# Nanobody variants against an Enterobacterales helix-turn-helix protein

The surface our nanobody covers is mostly helical, mixing hydrophobic side chains with charged ones and taking in a short loop with exposed backbone. It belongs to our target, a helix-turn-helix domain-containing protein from Enterobacterales. All the structures and binding outcomes here come from computation, not measurement.

Here is the target: MNISEQVVSGIICWIDNNLDKNLTGNSVAARAGYSLRYFQGVFYKQTGVTLARYIRQRRMEMAARALTETKLPLAHICLQYGYPSPQAFIRAFSQAFHCTPGKYRKERTFPGVS

And here is the starting nanobody: QWQLVESGGGLVQAGGSLRLSCTASGFIFSVHSIGWYRQTAGNEREWVAFISKDGSTDYADSVKGRFTISRDNAKNTVYLQMNSLKPEDTAVYYCAATLPKSPNIPEDFYLYWGQGTPVTVSS

Computed backbone of the complex, before any changes:
Amino acid sequence: MNISEQVVSGIICWIDNNLDKNLTGNSVAARAGYSLRYFQGVFYKQTGVTLARYIRQRRMEMAARALTETKLPLAHICLQYGYPSPQAFIRAFSQAFHCTPGKYRKERTFPGVS
Amino acid sequence: QWQLVESGGGLVQAGGSLRLSCTASGFIFSVHSIGWYRQTAGNEREWVAFISKDGSTDYADSVKGRFTISRDNAKNTVYLQMNSLKPEDTAVYYCAATLPKSPNIPEDFYLYWGQGTPVTVSS
Repeated sequence: MNISEQVVSGIICWIDNNLDKNLTGNSVAARAGYSLRYFQGVFYKQTGVTLARYIRQRRMEMAARALTETKLPLAHICLQYGYPSPQAFIRAFSQAFHCTPGKYRKERTFPGVS
Repeated sequence: QWQLVESGGGLVQAGGSLRLSCTASGFIFSVHSIGWYRQTAGNEREWVAFISKDGSTDYADSVKGRFTISRDNAKNTVYLQMNSLKPEDTAVYYCAATLPKSPNIPEDFYLYWGQGTPVTVSS
């Protein structure tokens, strides 16, 4: 029974359910009961990614789902998932998905569904 | 240190079945989602199936109804049951691990990739 694995697994579950909320490294580490520096080390050792990268990847995933599952404007999705501007969102999305958010939405939304 | 190992590939007649396994070590398996991809020579990898860390599943249209993905966290293993195999299913099959919960993510979000297991479906 590895207590650090249990803590990391619990924090991942909590992050996954709070991606649209104000997540900071300090607030996440405090919820785990550790200093930020210590928790970042444990998190990376157990998962293979930094805490910041995990949150960023999960928010990008949620934004991509919002593009295809809703009609929300890009600006709304941008704010909901913590991007500093629509331009920053468009650049990050395009770099990761190799197409713009607008093109992604158009190509992955079935015709006739509105 | 970290590994994903595919097994169960081989040669099978059209209409037959194979069960692929993907066994993980060196990371917390229960918090990772697993995708299966396949690739033929000269082509890009094609997504096949995905099982989230929460157990939900998704499939490419080309395999829906024929393939079933499942996971056993106690054995650190994901299975791909492939039924009613067709010659066009011939490919090298790869499993890959990620932390996101859905397959609608870029490939570079996958942290770990297996080496692949070849599947040949003869007519």

Each variant is made from the running best and compared with it, beginning with this sequence.

Variant 1. With F109L, predicted affinity falls below that of the running best. F109, in CDR3, rests against target Q57 and M60, and with leucine there the nanobody cannot be placed reliably. Perhaps this patch needs the broad face of a ring.

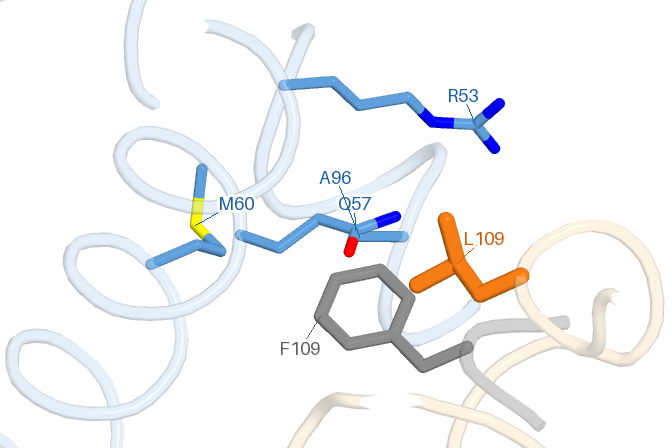
F109L beside target R53, Q57, M60 and A96, with the old side chain gray, the new one orange and target residues blue. The close-ups each come from a single predicted structure, whose polar contacts are dashed; the discussion ignores those that don't recur across predictions.

Variant 2. F109N is predicted to reduce affinity. A small polar amide replaces the ring that lies on target Q57 and M60, and no dependable binding arrangement emerges. Lost hydrophobic surface is a plausible cause.

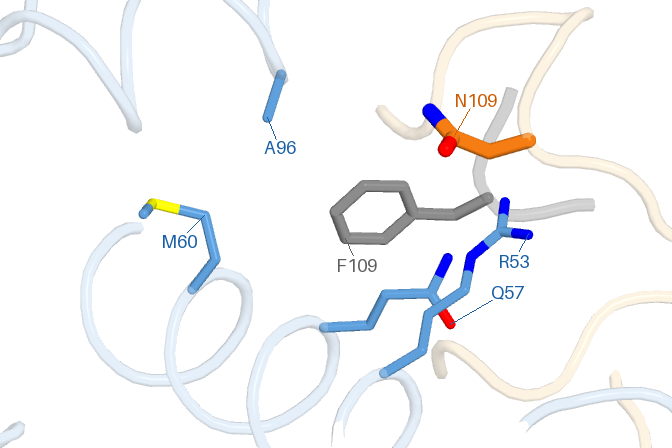
F109N with target R53, Q57, M60 and A96.

Variant 3. Putting K53W into CDR2 loosens the modelled grip. The lysine forms a salt bridge with target D16 and a hydrogen bond to target Y54, though it sits near the positive target R58. Tryptophan gives no trustworthy pose, suggesting that the salt bridge is worth more than relief from that repulsion.

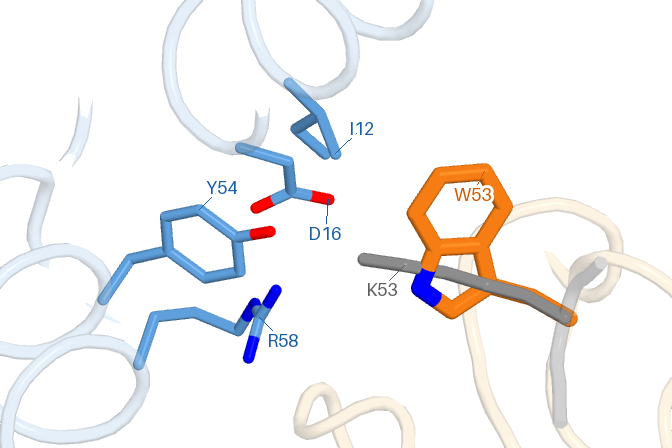
K53W with target I12, D16, Y54 and R58.

Variant 4. With I28Y, K101R and S102R together, computed affinity drops. I28, in CDR1, touches target E5 and Q46, while K101 and S102, in CDR3, both hydrogen-bond to target E61. All three side chains grow and the pose becomes uncertain, so we cannot single out a culprit.

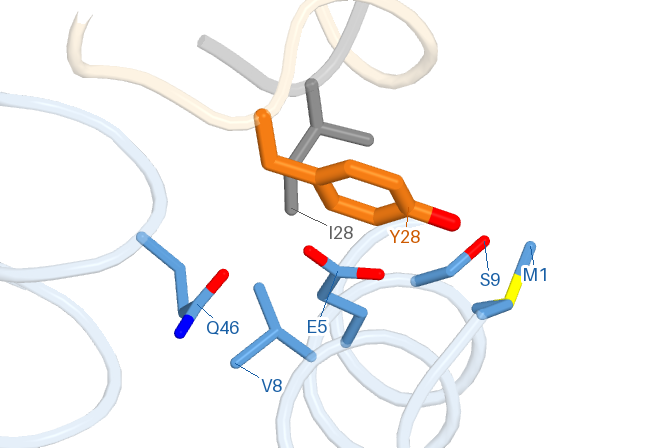
I28Y with target E5, V8, S9 and Q46.

Variant 5. S102W comes out as affinity-reducing in the prediction. Serine holds target E61 through both backbone and side-chain hydrogen bonds. Tryptophan removes the hydroxyl and adds a great deal of bulk, either of which might explain why no convincing complex appears.

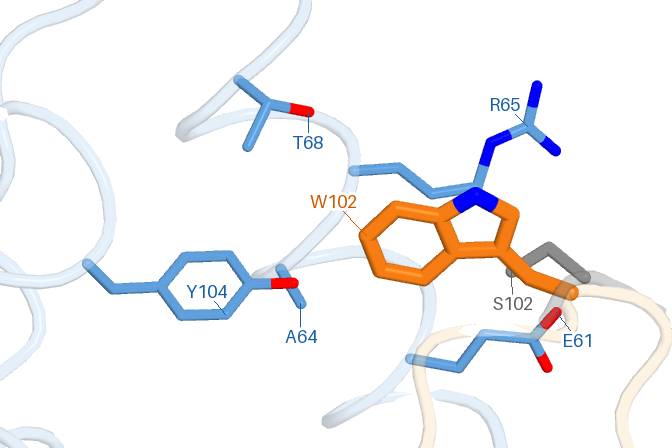
S102W with target E61, A64, R65 and Y104.

Variant 6. Grafting V31M, N104W and F109Q onto the running best weakens its predicted hold. V31, in CDR1, sits against target S9 and I12; N104 only grazes the target around F97 and Y104; F109 covers target Q57 and M60. The new contacts are too uncertain to read. Losing the ring is a reasonable suspect, but it is not isolated here.

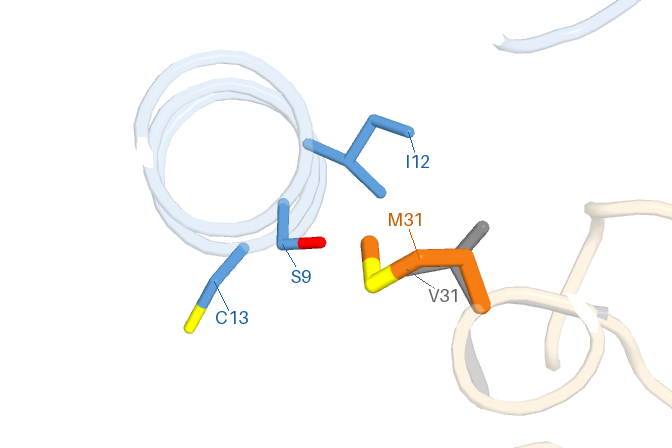
V31M, laid onto the earlier design's pose, with target S9, I12 and C13.

Variant 7. With K53R, predicted affinity improves. Arginine keeps the salt bridge to target D16 and the hydrogen bond to target Y54, and remains near target R58. Elsewhere, binder I28 gains a backbone-to-backbone hydrogen bond with target Q46. Arginine's longer reach may let the loops settle more comfortably. We carry K53R forward.

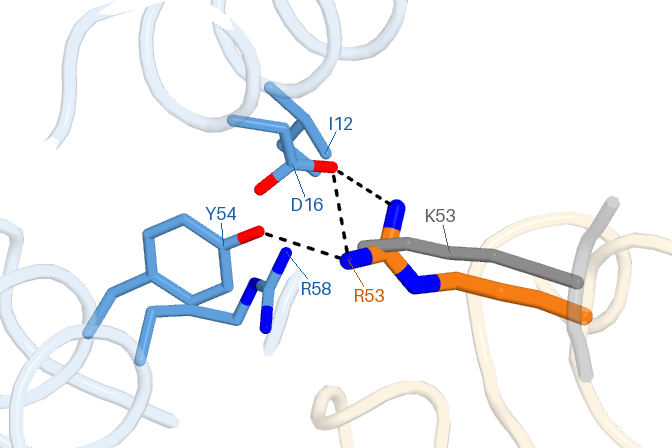
K53R with target I12, D16, Y54 and R58.

Variant 8. The combination of H32S, R53D and P106M is predicted to reduce affinity sharply. Beforehand, H32 in CDR1 hydrogen-bonds to the backbone of target T47, binder R53 pairs with target D16, and P106 in CDR3 meets target A96 and F97. Afterwards, there is no reliable pose. Aspartate facing aspartate should repel, although all three mutations may contribute.

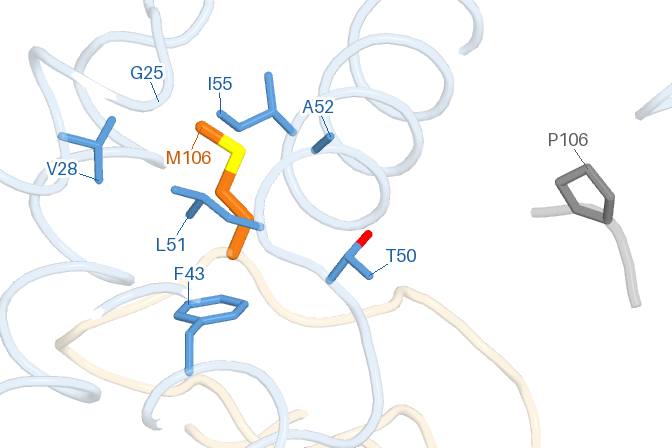
P106M, laid onto the earlier design's pose, with target residues including F43, T50, L51 and I55.

Variant 9. Adding S102T loosens the computed grip. Threonine preserves both hydrogen bonds to target E61 and also presses against it. Binder F109 reaches target A96, but binder I105 loses touch with E61. Even one extra methyl group seems able to shift this loop unfavorably.

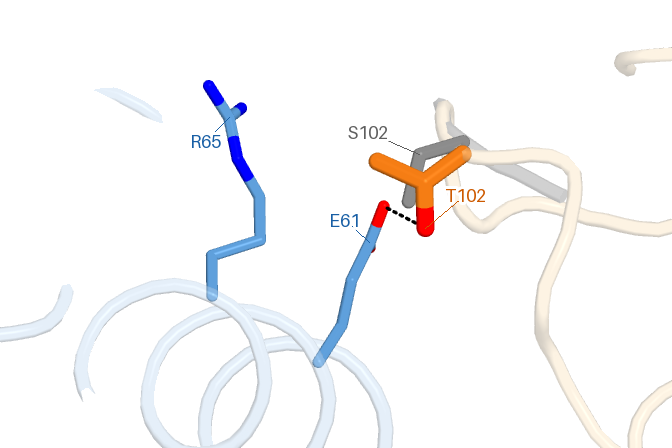
S102T with target E61 and R65.

Variant 10. With H32L, K101Y and F109G, expected affinity falls far below the running best. Leucine cannot make histidine's side-chain hydrogen bond to target T47, tyrosine replaces a lysine lying along target R58, and glycine leaves nothing to cover target Q57 and M60. Without a credible pose, we cannot divide the loss among them.

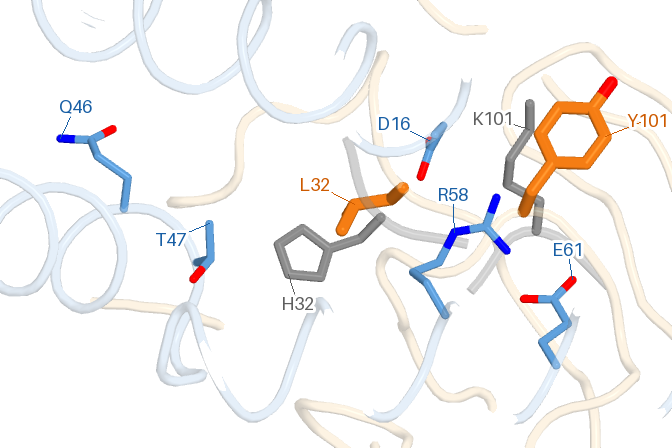
K101Y and H32L with target Q46, T47, R58 and E61.

Variant 11. L111H is predicted to enhance affinity greatly. At this CDR3 position, leucine touches only target V49. Histidine contacts both G48 and V49 in that target loop and hydrogen-bonds to the backbone of T47. Binder Y112 also settles against target T47 and G48, while framework W2 lets go of G48. The gain may reflect this closer overall fit as much as the new bond. We keep L111H.

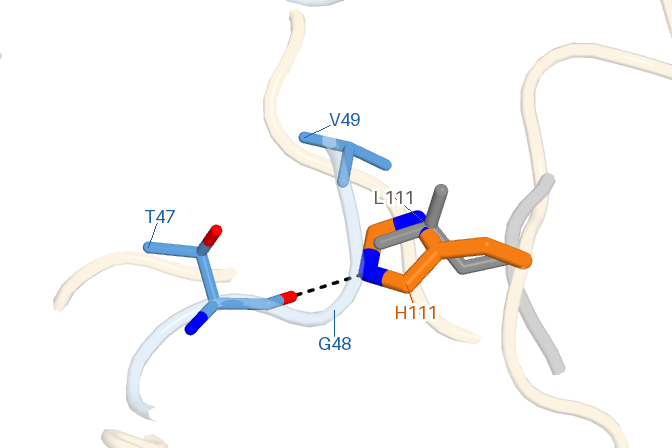
L111H with target T47, G48 and V49.

Variant 12. Introducing I28L and H111P tightens the modelled grip. L28 retains isoleucine's contacts with target E5, V8 and Q46, including the backbone bond. Proline stays on target G48 and V49 but gives up the hydrogen bond to T47, so that bond appears dispensable. Binder L99 now reaches target I12 and F43, and this hydrophobic packing may explain the gain. Both mutations go forward, their contributions unseparated.

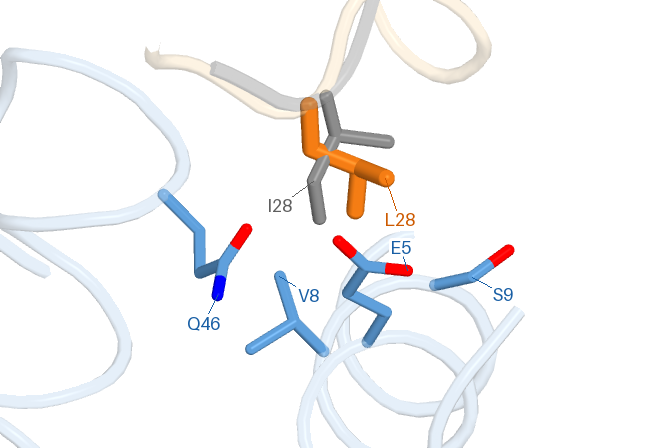
I28L with target E5, V8, S9 and Q46.

Variant 13. With L28N and L99M, predicted affinity declines. Asparagine adds a hydrogen bond to target Q46 but abandons target E5 and V8, while methionine trades target F43 for V49. Framework W2 picks up contacts as binder P111 and Y112 each give up some packing. Either mutation could be costing useful hydrophobic contact.

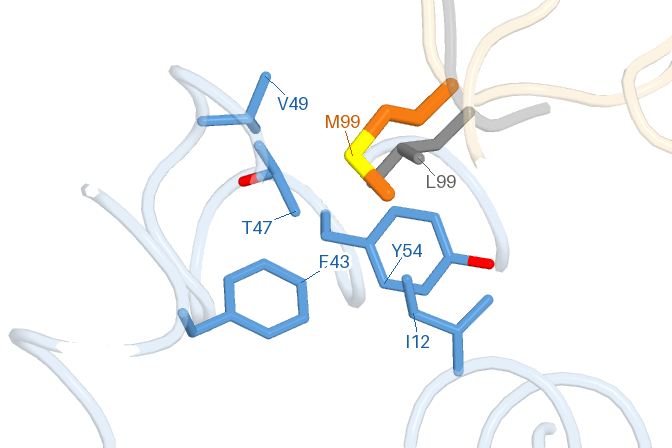
L99M with target I12, F43, T47, V49 and Y54.

Variant 14. S102N is computed to lower affinity. Asparagine keeps serine's hydrogen bonds to target E61 and adds one to target R65, so the local contacts do not explain the result. Binder L99 does lose target I12, hinting that a larger residue here has a cost elsewhere.

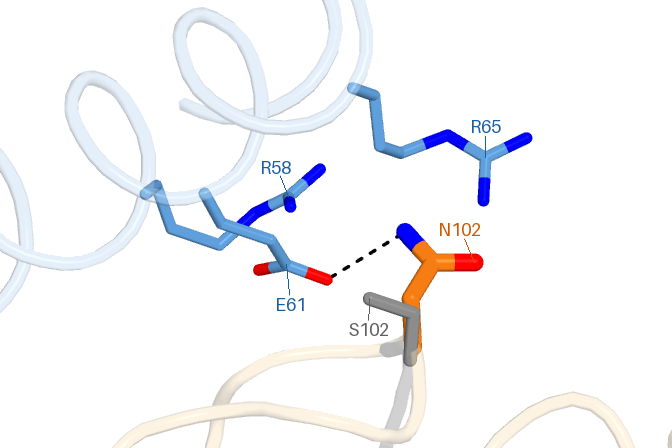
S102N with target R58, E61 and R65.

Variant 15. Grafting S102R onto the running best greatly loosens its predicted grip. Arginine keeps the backbone bond to target E61 and reaches target E69 for a salt bridge. However, it loses the side-chain hydrogen bond to E61 and brings positive charge near target R65, while binder L99 again leaves target I12. The new bridge apparently cannot cover those costs.

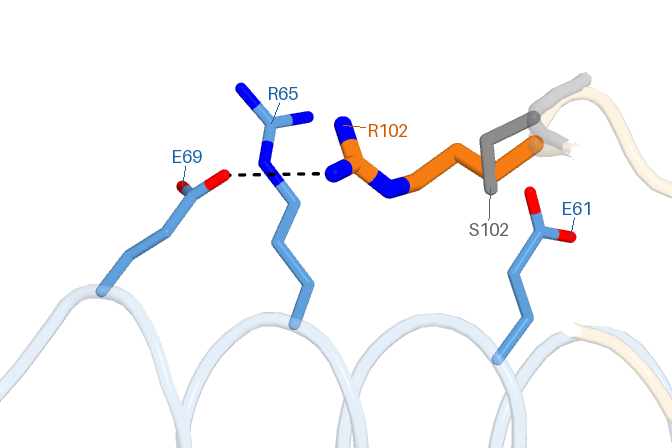
S102R with target E61, R65 and E69.

Variant 16. With F109M, modelled affinity drops steeply. Phenylalanine now spans target Q57, M60 and A96, whereas methionine reaches only Q57 and M60. Binder K101 and I105 also lose their packing against target R58 and E61, respectively. The rigid ring may help brace CDR3 in a way that a flexible chain cannot.

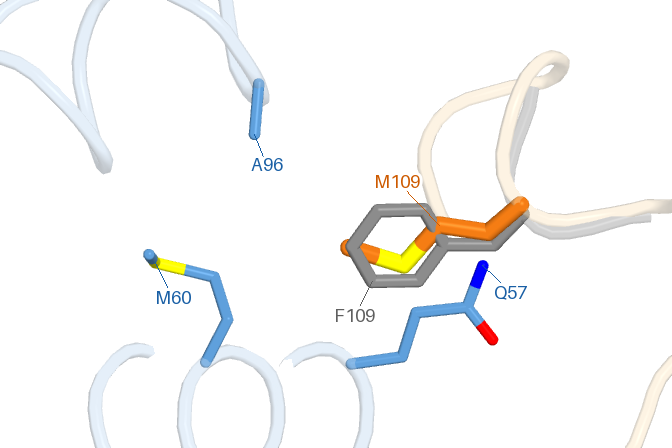
F109M with target Q57, M60 and A96.

Variant 17. Together, V31A, S102N and Y112H are predicted to cut affinity substantially. Alanine loses target S9 and merely brushes I12. H112 scarcely meets target G48, where tyrosine has both packing and a hydrogen bond to the backbone, and it loses target T47. N102 again engages target E61 and R65. The drop exceeds that for S102N alone, implicating one or both of the other mutations.

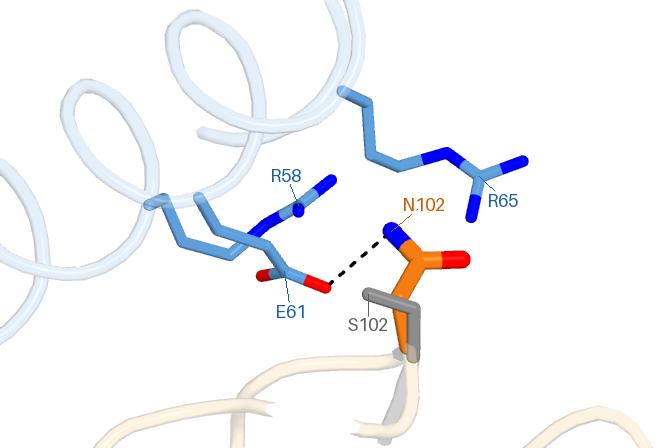
S102N beside target R58, E61 and R65.

Variant 18. Putting R53K into the running best weakens its expected hold. Lysine keeps the salt bridge to target D16 and is no longer close to target R58, but it loses the hydrogen bond to target Y54. In this setting, arginine's broad guanidinium group seems better able to serve both partners.

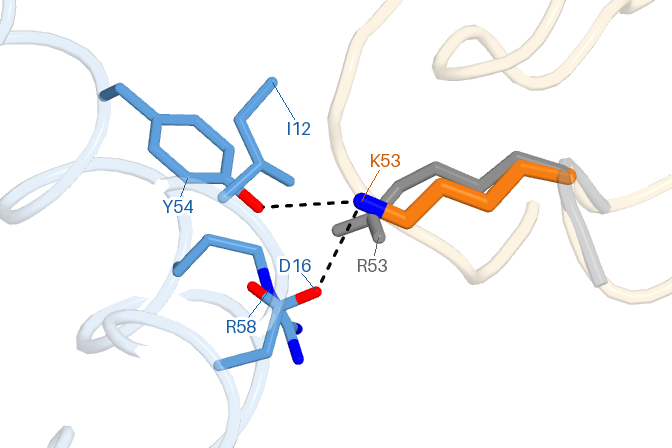
R53K with target I12, D16, Y54 and R58.

Variant 19. With S56N, P100L and P111A, predicted affinity rises above the running best. Position 56, in CDR2, has no lasting target contact before or after. P100 only skims target Q57, R58 and E61, whereas leucine lies against all of them. A111 keeps target G48 and releases V49, which binder L99 takes up. The added packing at 100 is an appealing explanation, though no variant isolates it. We keep all three.

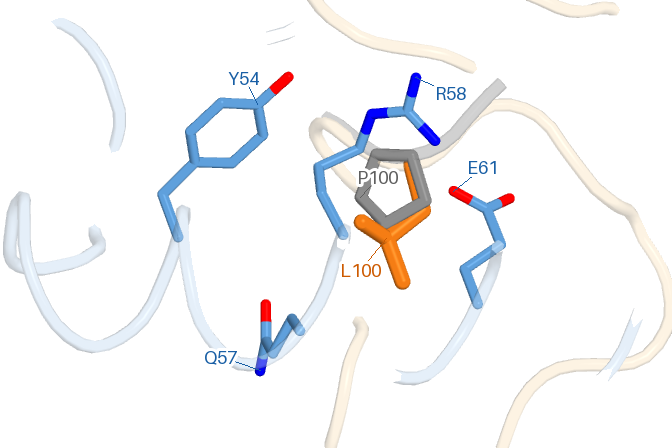
P100L with target Y54, Q57, R58 and E61.

That makes variant 19 the best overall. It differs from the start by I28L, K53R, S56N, P100L and L111A, has a confidently modelled interface, and is predicted to bind far better.

Here is its sequence: QWQLVESGGGLVQAGGSLRLSCTASGFLFSVHSIGWYRQTAGNEREWVAFISRDGNTDYADSVKGRFTISRDNAKNTVYLQMNSLKPEDTAVYYCAATLLKSPNIPEDFYAYWGQGTPVTVSS

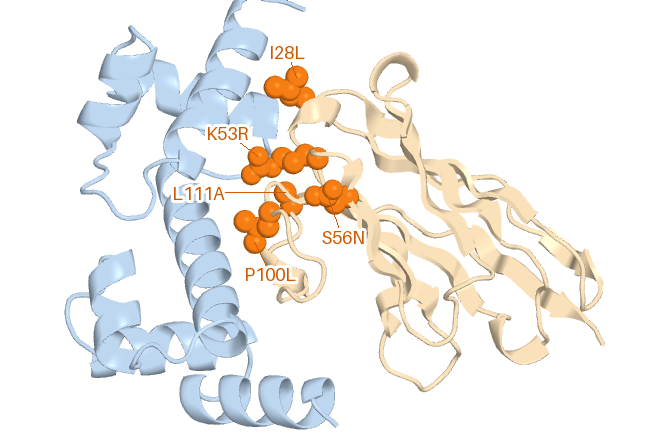
The whole final complex, with the target pale blue, the binder pale orange and side chains that differ from the start as orange spheres.

So what does this target want? The predictions favor arginine at binder position 53, joining target D16 and Y54; a small serine at 102, hydrogen-bonded to target E61; and phenylalanine at 109, across target Q57, M60 and A96. Single mutations support each of these choices.

With less certainty, because the mutations come in groups, they favor leucines at binder 28, 99 and 100 and valine at 31 against the target's helices, with binder H32 and Y112 bonding to the backbone of target T47 and G48. At binder 111, histidine far outperforms leucine, yet proline and alanine appear in still better designs, so fit against the loop may matter most.

The predictions argue against enlarging binder 102, removing the ring at 109 or giving up the positive charge at 53. They also caution us against valuing a new hydrogen bond or salt bridge before checking what packing is lost elsewhere.